# A nanobody against a Rhodococcus PAS domain protein

The target is a PAS domain S-box-containing protein from Rhodococcus.

Target sequence: MTGPSRGLSPEEYRHLLSRNPIAMMVHDQNSRLLEANQACAHLLGYSLTEILRLDARDLVHPDDHVERDRETDALMSGAVDSVSASARKLLRKDGETLWVQASKSVIRGDNFGKIMVFFDKSWTFEVWREGETRA

Starting nanobody, numbered sequentially rather than by an antibody scheme: QVQLQESGGGLVQPGGSLRLSCTASESIDSFFVIGWYRQISGKERELVARIRIRGGITDYSDSVKGRFTITRDNTKNTVYLQMNSLKRGDTAVYYCNARVFKGYGTENIWGQGTQVTVSS

Backbone model:
Amino acid sequence: MTGPSRGLSPEEYRHLLSRNPIAMMVHDQNSRLLEANQACAHLLGYSLTEILRLDARDLVHPDDHVERDRETDALMSGAVDSVSASARKLLRKDGETLWVQASKSVIRGDNFGKIMVFFDKSWTFEVWREGETRA
Amino acid sequence: QVQLQESGGGLVQPGGSLRLSCTASESIDSFFVIGWYRQISGKERELVARIRIRGGITDYSDSVKGRFTITRDNTKNTVYLQMNSLKRGDTAVYYCNARVFKGYGTENIWGQGTQVTVSS
């Protein structure tokens, strides 16, 4: 529902999100993907149609699932409003893995909250590849 | 460790069909990706078909799309490759491959291979 806006139309907001060079997705409390942009799909090697068939948890290496689920619970309960720069190991379609920093915020509306996630491929992880260390 | 056992290879005429099976020594429910590669004589191994266990997303090489179908039966820890409309160019050793999680990474597991020969 939109009232008069001095900024962007609904179509312009859609283009801004879809064409954003930063990888982004939105999922519900059960990790079901609701939105993903083209940058996210490209980062992980999927088409948009393919990636939207996955749960967000399916894109994360299982060793990160406990910490990821804890973050989701904290966001949904209101214990925190956002999570910044959590290291995550993502799973690409071609079978390779990829280190990213994941930042998250909750979106609240008329229904259950939703979680927006941004991924950034950090030069820090690329530099530390030979040292095999995180943080 | 995980072992993969292929079966179903053999000799077939052009236009014919074969079904390959790959059975894992443990549950495939926790595998990342499982599928088939082939090695045509004198060439490097190339992807044929694979399926992502979580999500069921499939990936096929262009040369087999529409003719080959990968499926799975998780209750039998088995993946199948249905090969229809076979051509002489499909002659190769076919290998089952699984990519499994190990530590914070992944590991490739390969079967021994099964020969498929398409000849009149």
């Amino acid at each position: 529902m939109t009232g008069p806006s001095r900024g962007l139309s609904p179509e312009e907001y859609r283009h801004l999100l879809s064409r954003n060079p930063i990888a982004m997705m939105v999922h519900d409390q059960n990790s079901r993907l609701l939105e993903a942009n083209q940058a996210c799909a490209h980062l992980l090697g999927y088409s948009l149609t393919e990636i939207l068939r996955l749960d967000a948890r399916d894109l994360v290496h299982p060793d990160d699932h406990v910490e990821r689920d804890r973050e989701t619970d904290a966001l949904m309960s209101g214990a925190v409003d956002s999570v910044s720069a959590s290291a995550r190991k993502l799973l690409r379609k071609d079978g390779e893995t990829l280190w990213v920093q994941a930042s998250k915020s909750v979106i609240r509306g008329d229904n259950f909250g939703k979680i927006m996630v941004f991924f950034d491929k950090s030069w820090t992880f690329e530099v530390w590849r030979e040292g095999e260390t995180r943080a | 460790q995980v072992q993969l056992q292929e079966s179903g290879g053999g000799l077939v005429q052009p236009g014919g069909s074969l079904r390959l099976s790959c059975t894992a020594s443990e549950s495939i429910d926790s595998f990342f990706v499982i599928g088939w590669y082939r090695q045509i004589s004198g060439k490097e191994r190339e992807l044929v078909a694979r399926i992502r266990i979580r999500g069921g997303i499939t990936d096929y090489s262009d040369s087999v799309k529409g003719r080959f179908t990968i499926t799975r039966d998780n209750t039998k820890n088995t993946v199948y490759l249905q090969m229809n409309s076979l051509k002489r160019g499909d002659t190769a050793v076919y290998y089952c491959n699984a990519r499994v999680f190990k530590g914070y990474g992944t590991e490739n597991i390969w079967g021994q291979g099964t020969q498929v020969t398409v000849s009149s």

All structures and binding outcomes here are predictions, with no affinity measurements behind them.

## CDR3 and the neighboring loops

The first mutant carries F101V. In the binder's CDR3, Phe101 rests against target His61, Pro62 and Leu91. Predicted binding is far weaker than for the starting design, which remains the current lead. No reliable pose emerges, possibly because valine is too short to span this patch.

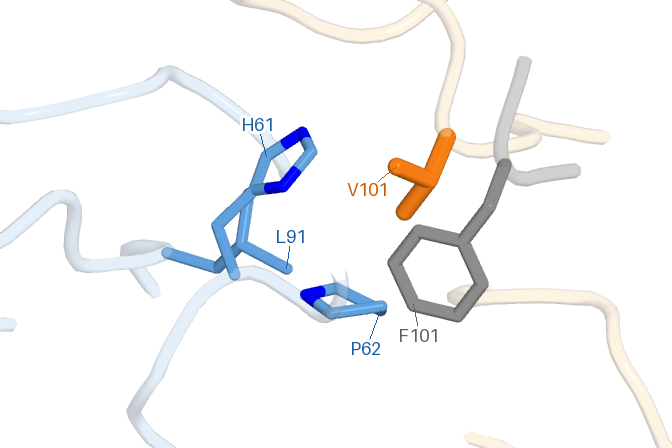
F101V near target His61, Pro62 and Leu91, with the old side chain gray, the new one orange and target residues blue. Each close-up shows one of several predicted models, with close polar atoms joined by dashes; the text follows the consensus of the predictions, so the two can differ.

Next come I34V in CDR1, G56D in CDR2 and G103S in CDR3. Ile34 and Gly56 have no steady target contact, while Gly103 grazes target His61 and Asp63. The mutant scores above the start and becomes the current lead. Asp56 brushes target Arg53, and Ser103 brushes Asp63. Binder Ile57 gains packing against target Lys93, and the Lys102 backbone gains a hydrogen bond to target His61. The benefit may be indirect, and no single replacement can be credited.

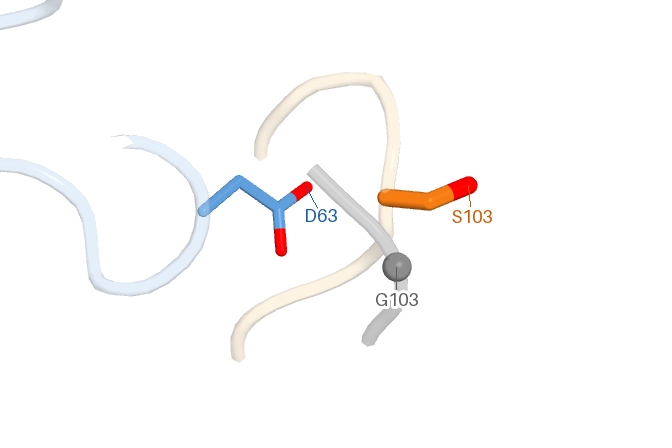
G103S beside target Asp63.

R50H and G55F in CDR2 now accompany F101V. Arg50 lies against target Asp94 and hydrogen-bonds to its backbone, Gly55 skims target Arg53 and Leu54, and Phe101 covers its patch. Predicted affinity is far lower, with no dependable pose. F101V was very damaging alone, so the other replacements cannot be judged.

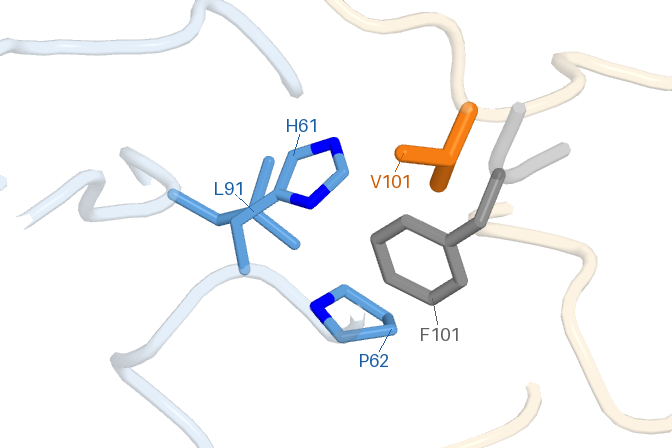
F101V with target His61, Pro62 and Leu91.

V33T changes a CDR1 valine that lightly touches target Lys93 and Gly95. The mutant scores about level with the current lead and is not kept. Thr33 has no steady contact. Among other shifts, binder Arg50 releases target Asp94 while binder Arg54 gains a salt bridge to target Asp55, so losses and gains may cancel.

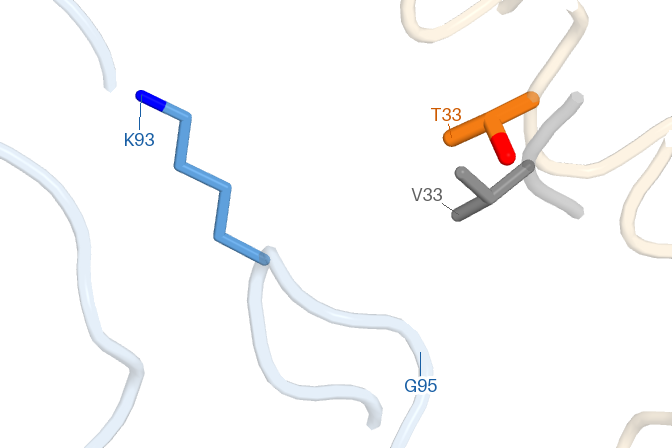
V33T near target Lys93 and Gly95.

S103R replaces a CDR3 serine that only grazes target Asp63. Predicted binding is essentially unchanged, and serine stays. Despite its complementary charge, arginine also just grazes Asp63, which suggests a peripheral position.

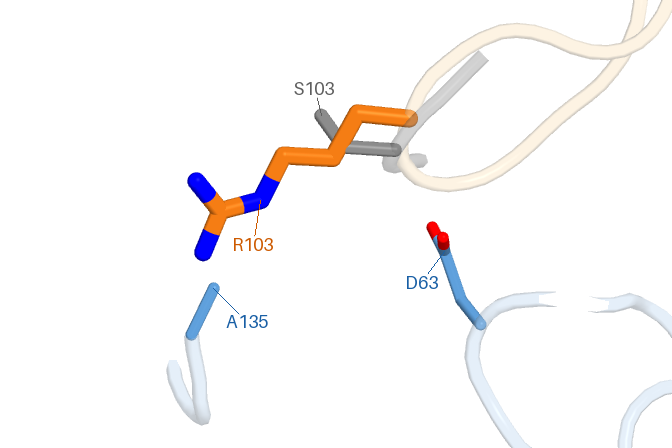
S103R with target Asp63 and Ala135.

F101P puts proline in place of the aromatic ring lying on target His61, Pro62 and Leu91. The modelled interaction gets much weaker. Pro101 makes no lasting contact, binder Phe32 picks up target His61 and Pro62, and binder Arg50 and Arg99 lose hydrogen bonds to the target backbone. Proline probably both vacates the patch and distorts the loop.

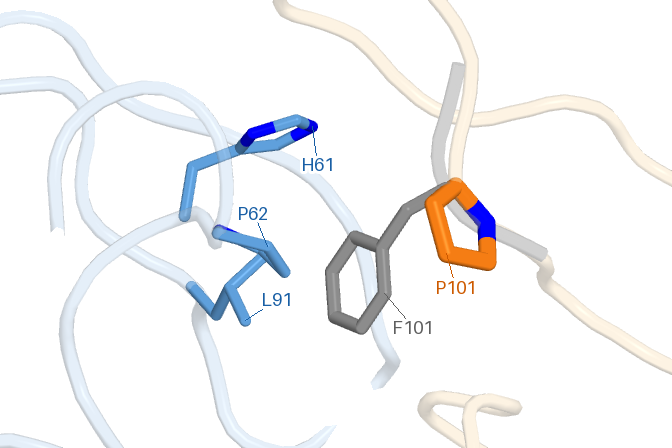
F101P near target His61, Pro62 and Leu91.

Another mutant combines F32Y, F101H and Y104P. Phe32 in CDR1 contacts target Leu91 and Gly95, Phe101 shares Leu91 with it, and the Tyr104 backbone hydrogen-bonds to target Lys89. It scores far below the current lead and has no reliable pose. More polar rings may suit Leu91 poorly, and proline restricts the backbone, but these effects cannot be separated.

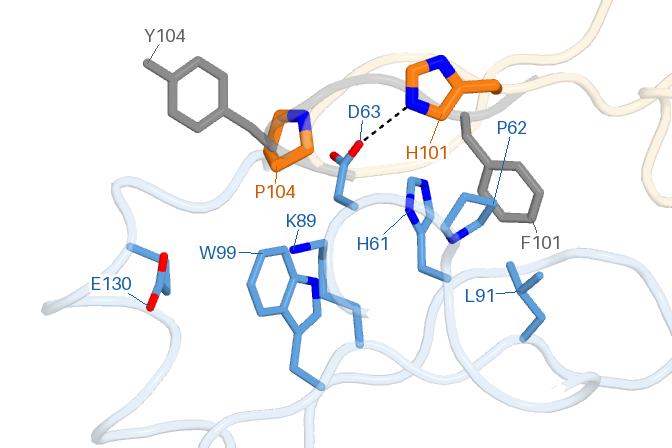
Y104P and F101H with target residues including His61, Pro62, Lys89 and Leu91.

## Charged contacts and their surroundings

R54I, R99S and N108F are made together. In CDR2, Arg54 forms a salt bridge with target Asp58. In CDR3, Arg99 pairs with target Glu96 and hydrogen-bonds to the Gly95 backbone, while Asn108 has no steady contact. Predicted affinity is much lower. The nanobody adopts a different pose, with Ile54 brushing target Lys93 to Gly95, Ser99 disengaged and Phe108 against target Arg53 and Leu54. The lost charge pairs may have helped to orient it.

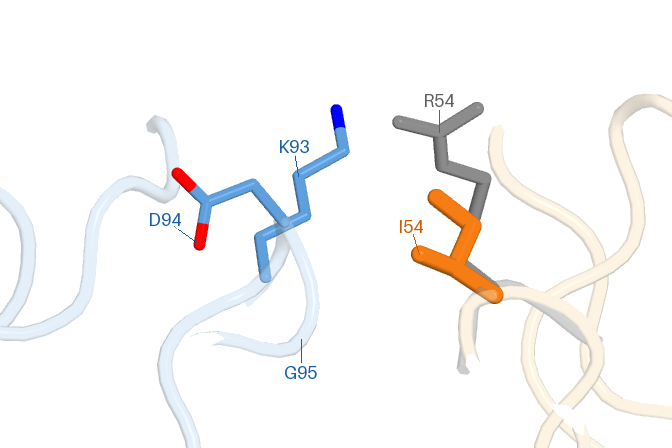
R54I near target Lys93, Asp94 and Gly95, with the old binder laid onto the new pose.

K102Y alters a CDR3 residue whose backbone hydrogen-bonds to target His61. Predicted binding is weaker. Tyr102 holds no steady contact, and binder Arg52 loses its packing against target Asp58. Since tyrosine offers the same backbone atoms, a shift in the loop is a plausible cause.

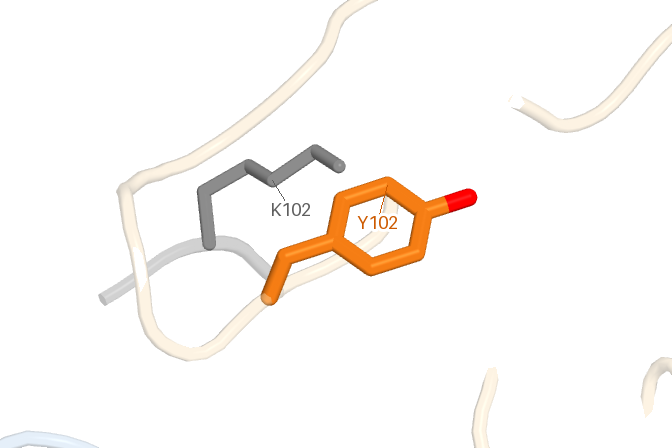
K102Y, with the old binder laid onto the new pose.

V33L enlarges the CDR1 valine that skims target Lys93 and Gly95. The modelled interaction gets stronger, and this mutant becomes the current lead. Leu33 lightly touches the same residues and also target Asp94. Its longer reach may help where valine-sized threonine does not, though such faint contacts hardly explain the gain.

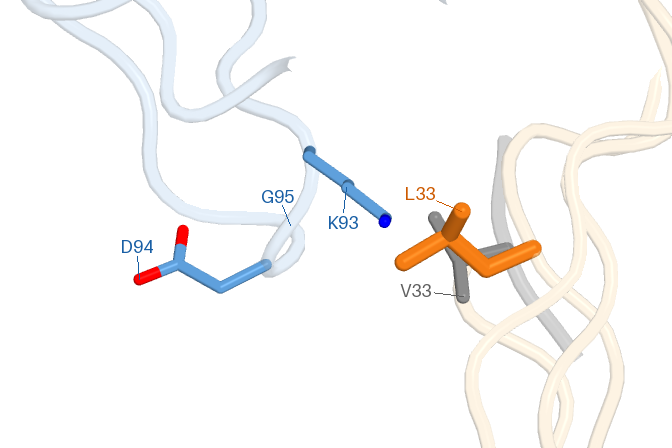
V33L beside target Lys93, Asp94 and Gly95.

R54F removes an arginine that now forms salt bridges with both target Asp55 and Asp58. The mutant scores far below the current lead, with no trustworthy pose. Phenylalanine supplies bulk without charge, so the acidic pair probably needs a positive partner.

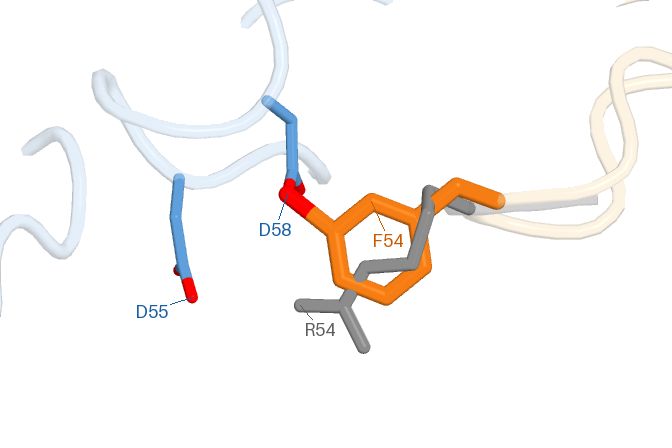
R54F near target Asp55 and Asp58.

## The aromatic residues of CDR3

With F101K, lysine replaces the ring covering target His61, Pro62 and Leu91. Predicted affinity is far lower. Lys101 still lies against Pro62 and Leu91 but misses His61, and binder Tyr104 loses contacts with target Asp63. A flexible, charged chain seems a poor substitute for a flat hydrophobic face.

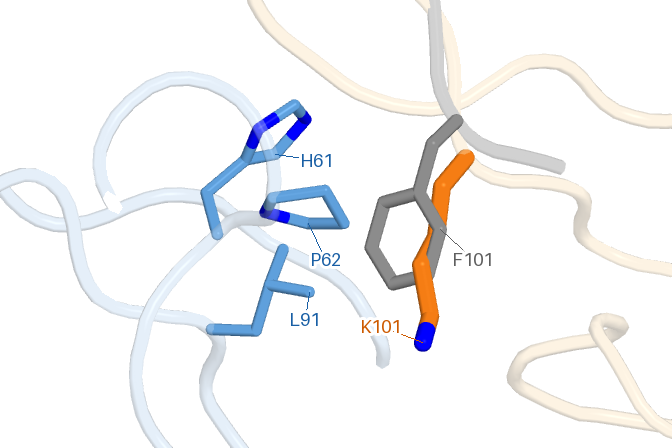
F101K with target His61, Pro62 and Leu91.

Y104G deletes a side chain that rests on target Asp63, Asp64 and Trp99 and hydrogen-bonds to both aspartates. The Tyr104 backbone also bonds to target Asp63 and Lys89. Predicted binding is about the same, and the current lead keeps tyrosine. Gly104 preserves the backbone bonds, suggesting that the side chain adds little despite its many contacts.

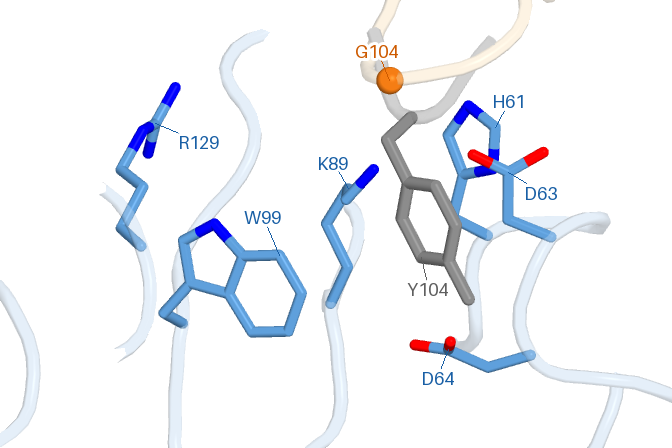
Y104G with target residues including Asp63, Asp64, Lys89 and Trp99.

G55S, F101A and Y104R follow as a set. The Gly55 backbone hydrogen-bonds to target Arg53, Phe101 covers the patch around target Pro62, and Tyr104 lies by target Asp63 and Trp99. The modelled interaction gets far weaker, and no convincing pose is found. Losing Phe101 could be enough, although its share is not isolated.

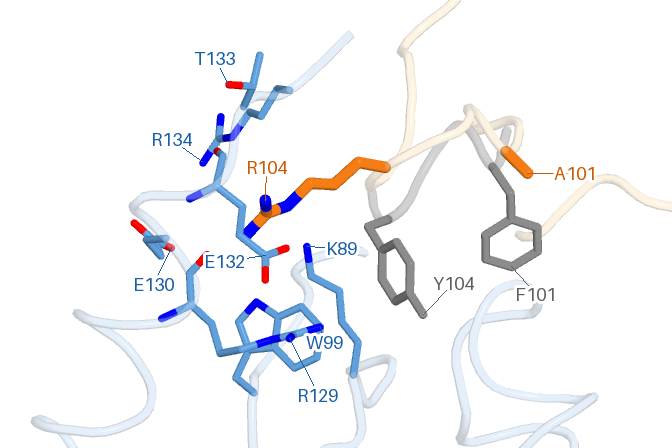
Y104R and F101A laid onto the earlier pose, with target residues including Lys89, Trp99 and Arg129.

## CDR2 and its partners across the interface

R54D reverses the charge of the arginine that bridges to target Asp55 and Asp58. Predicted binding is much weaker, without a settled pose. Repulsion between carboxylates is likely, but neutral phenylalanine also costs heavily here, pointing to the lost arginine as the common cause.

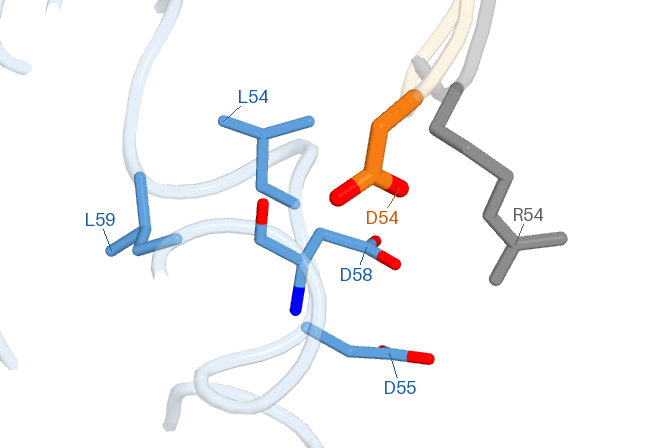
R54D laid onto the earlier pose, near target Leu54, Asp55, Asp58 and Leu59.

G55Q, F101S and Y104D change the glycine bonded to target Arg53, the ring on target Pro62 and the tyrosine beside target Asp63 and Asp64. This mutant scores far below the current lead and cannot be placed reliably. Serine probably leaves the hydrophobic patch uncovered, and Asp104 may add repulsion.

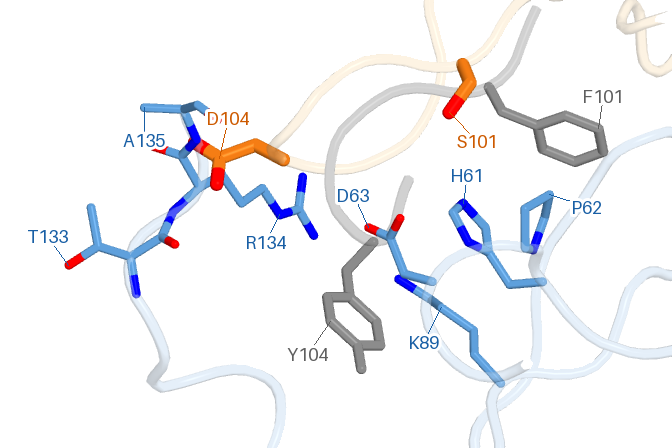
Y104D and F101S laid onto the earlier pose, with target residues including His61, Pro62, Asp63 and Lys89.

F32N, I57R and F101S replace the two rings on target Leu91 and the CDR2 isoleucine nestled against target Tyr46, Glu50 and Leu54. Predicted affinity is far lower, and no clear pose remains. Lost hydrophobic packing is the likely reason, but with Phe101 gone, the importance of binder positions 32 and 57 stays uncertain.

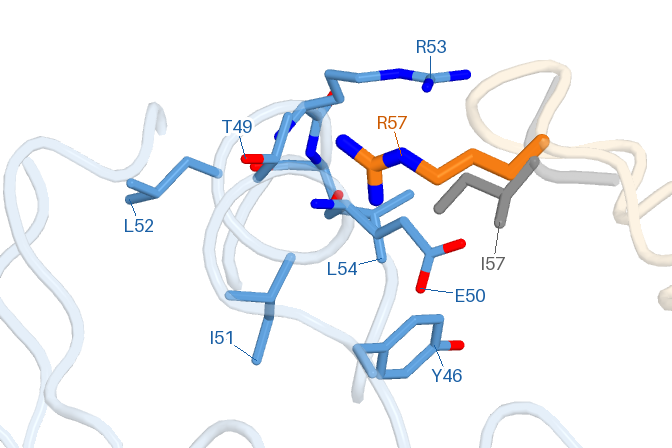
I57R laid onto the earlier pose, with target residues including Tyr46, Glu50 and Leu54.

D56G restores the original glycine where the Asp56 backbone hydrogen-bonds to target Arg53. The modelled interaction hardly changes, and aspartate is retained. Gly56 only brushes Arg53, while binder Tyr104 gains packing against target Lys89. Asp56 therefore seems dispensable in this background.

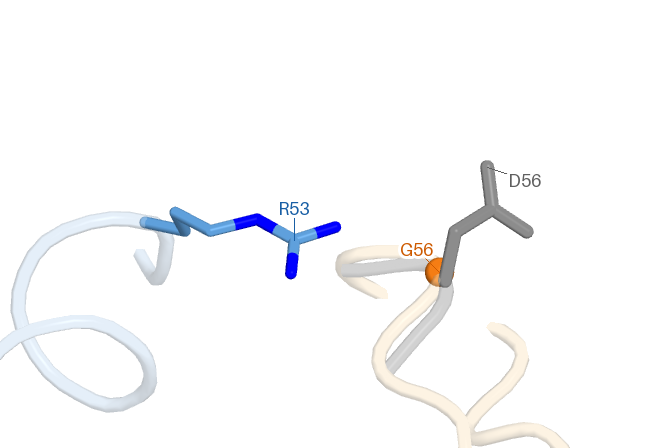
D56G beside target Arg53.

## The whole interface

The best design carries V33L, I34V, G56D and G103S. Its predicted binding is far stronger than that of the start, and its interface is modelled with confidence.

Final sequence: QVQLQESGGGLVQPGGSLRLSCTASESIDSFFLVGWYRQISGKERELVARIRIRGDITDYSDSVKGRFTITRDNTKNTVYLQMNSLKRGDTAVYYCNARVFKSYGTENIWGQGTQVTVSS

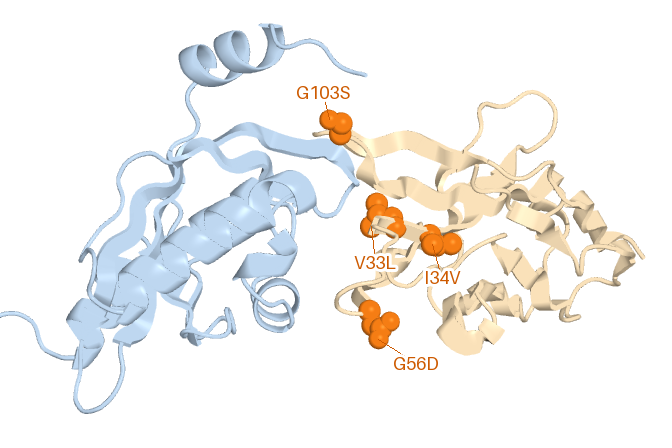
The final complex, with the target pale blue, the binder pale orange and side chains that differ from the start as orange spheres.

The predictions most clearly favor two binder residues: phenylalanine at 101, giving a flat hydrophobic face to target His61, Pro62 and Leu91, and arginine at 54, giving a positive charge to target Asp55 and Asp58. Leucine is preferred to valine or threonine at 33, and lysine to tyrosine at 102.

The modelled interface also places binder Phe32 on target Leu91, binder Arg52 and Ile57 on target Tyr46 and Leu54, and binder Arg99 against target Glu96, though none of these is tested alone. Position 103 accepts serine or arginine, and positions 56 and 104 each tolerate glycine, with 104 apparently contributing mainly through its backbone.

The predictions argue against small side chains, proline or lysine at 101, and against a hydrophobic or acidic residue at 54.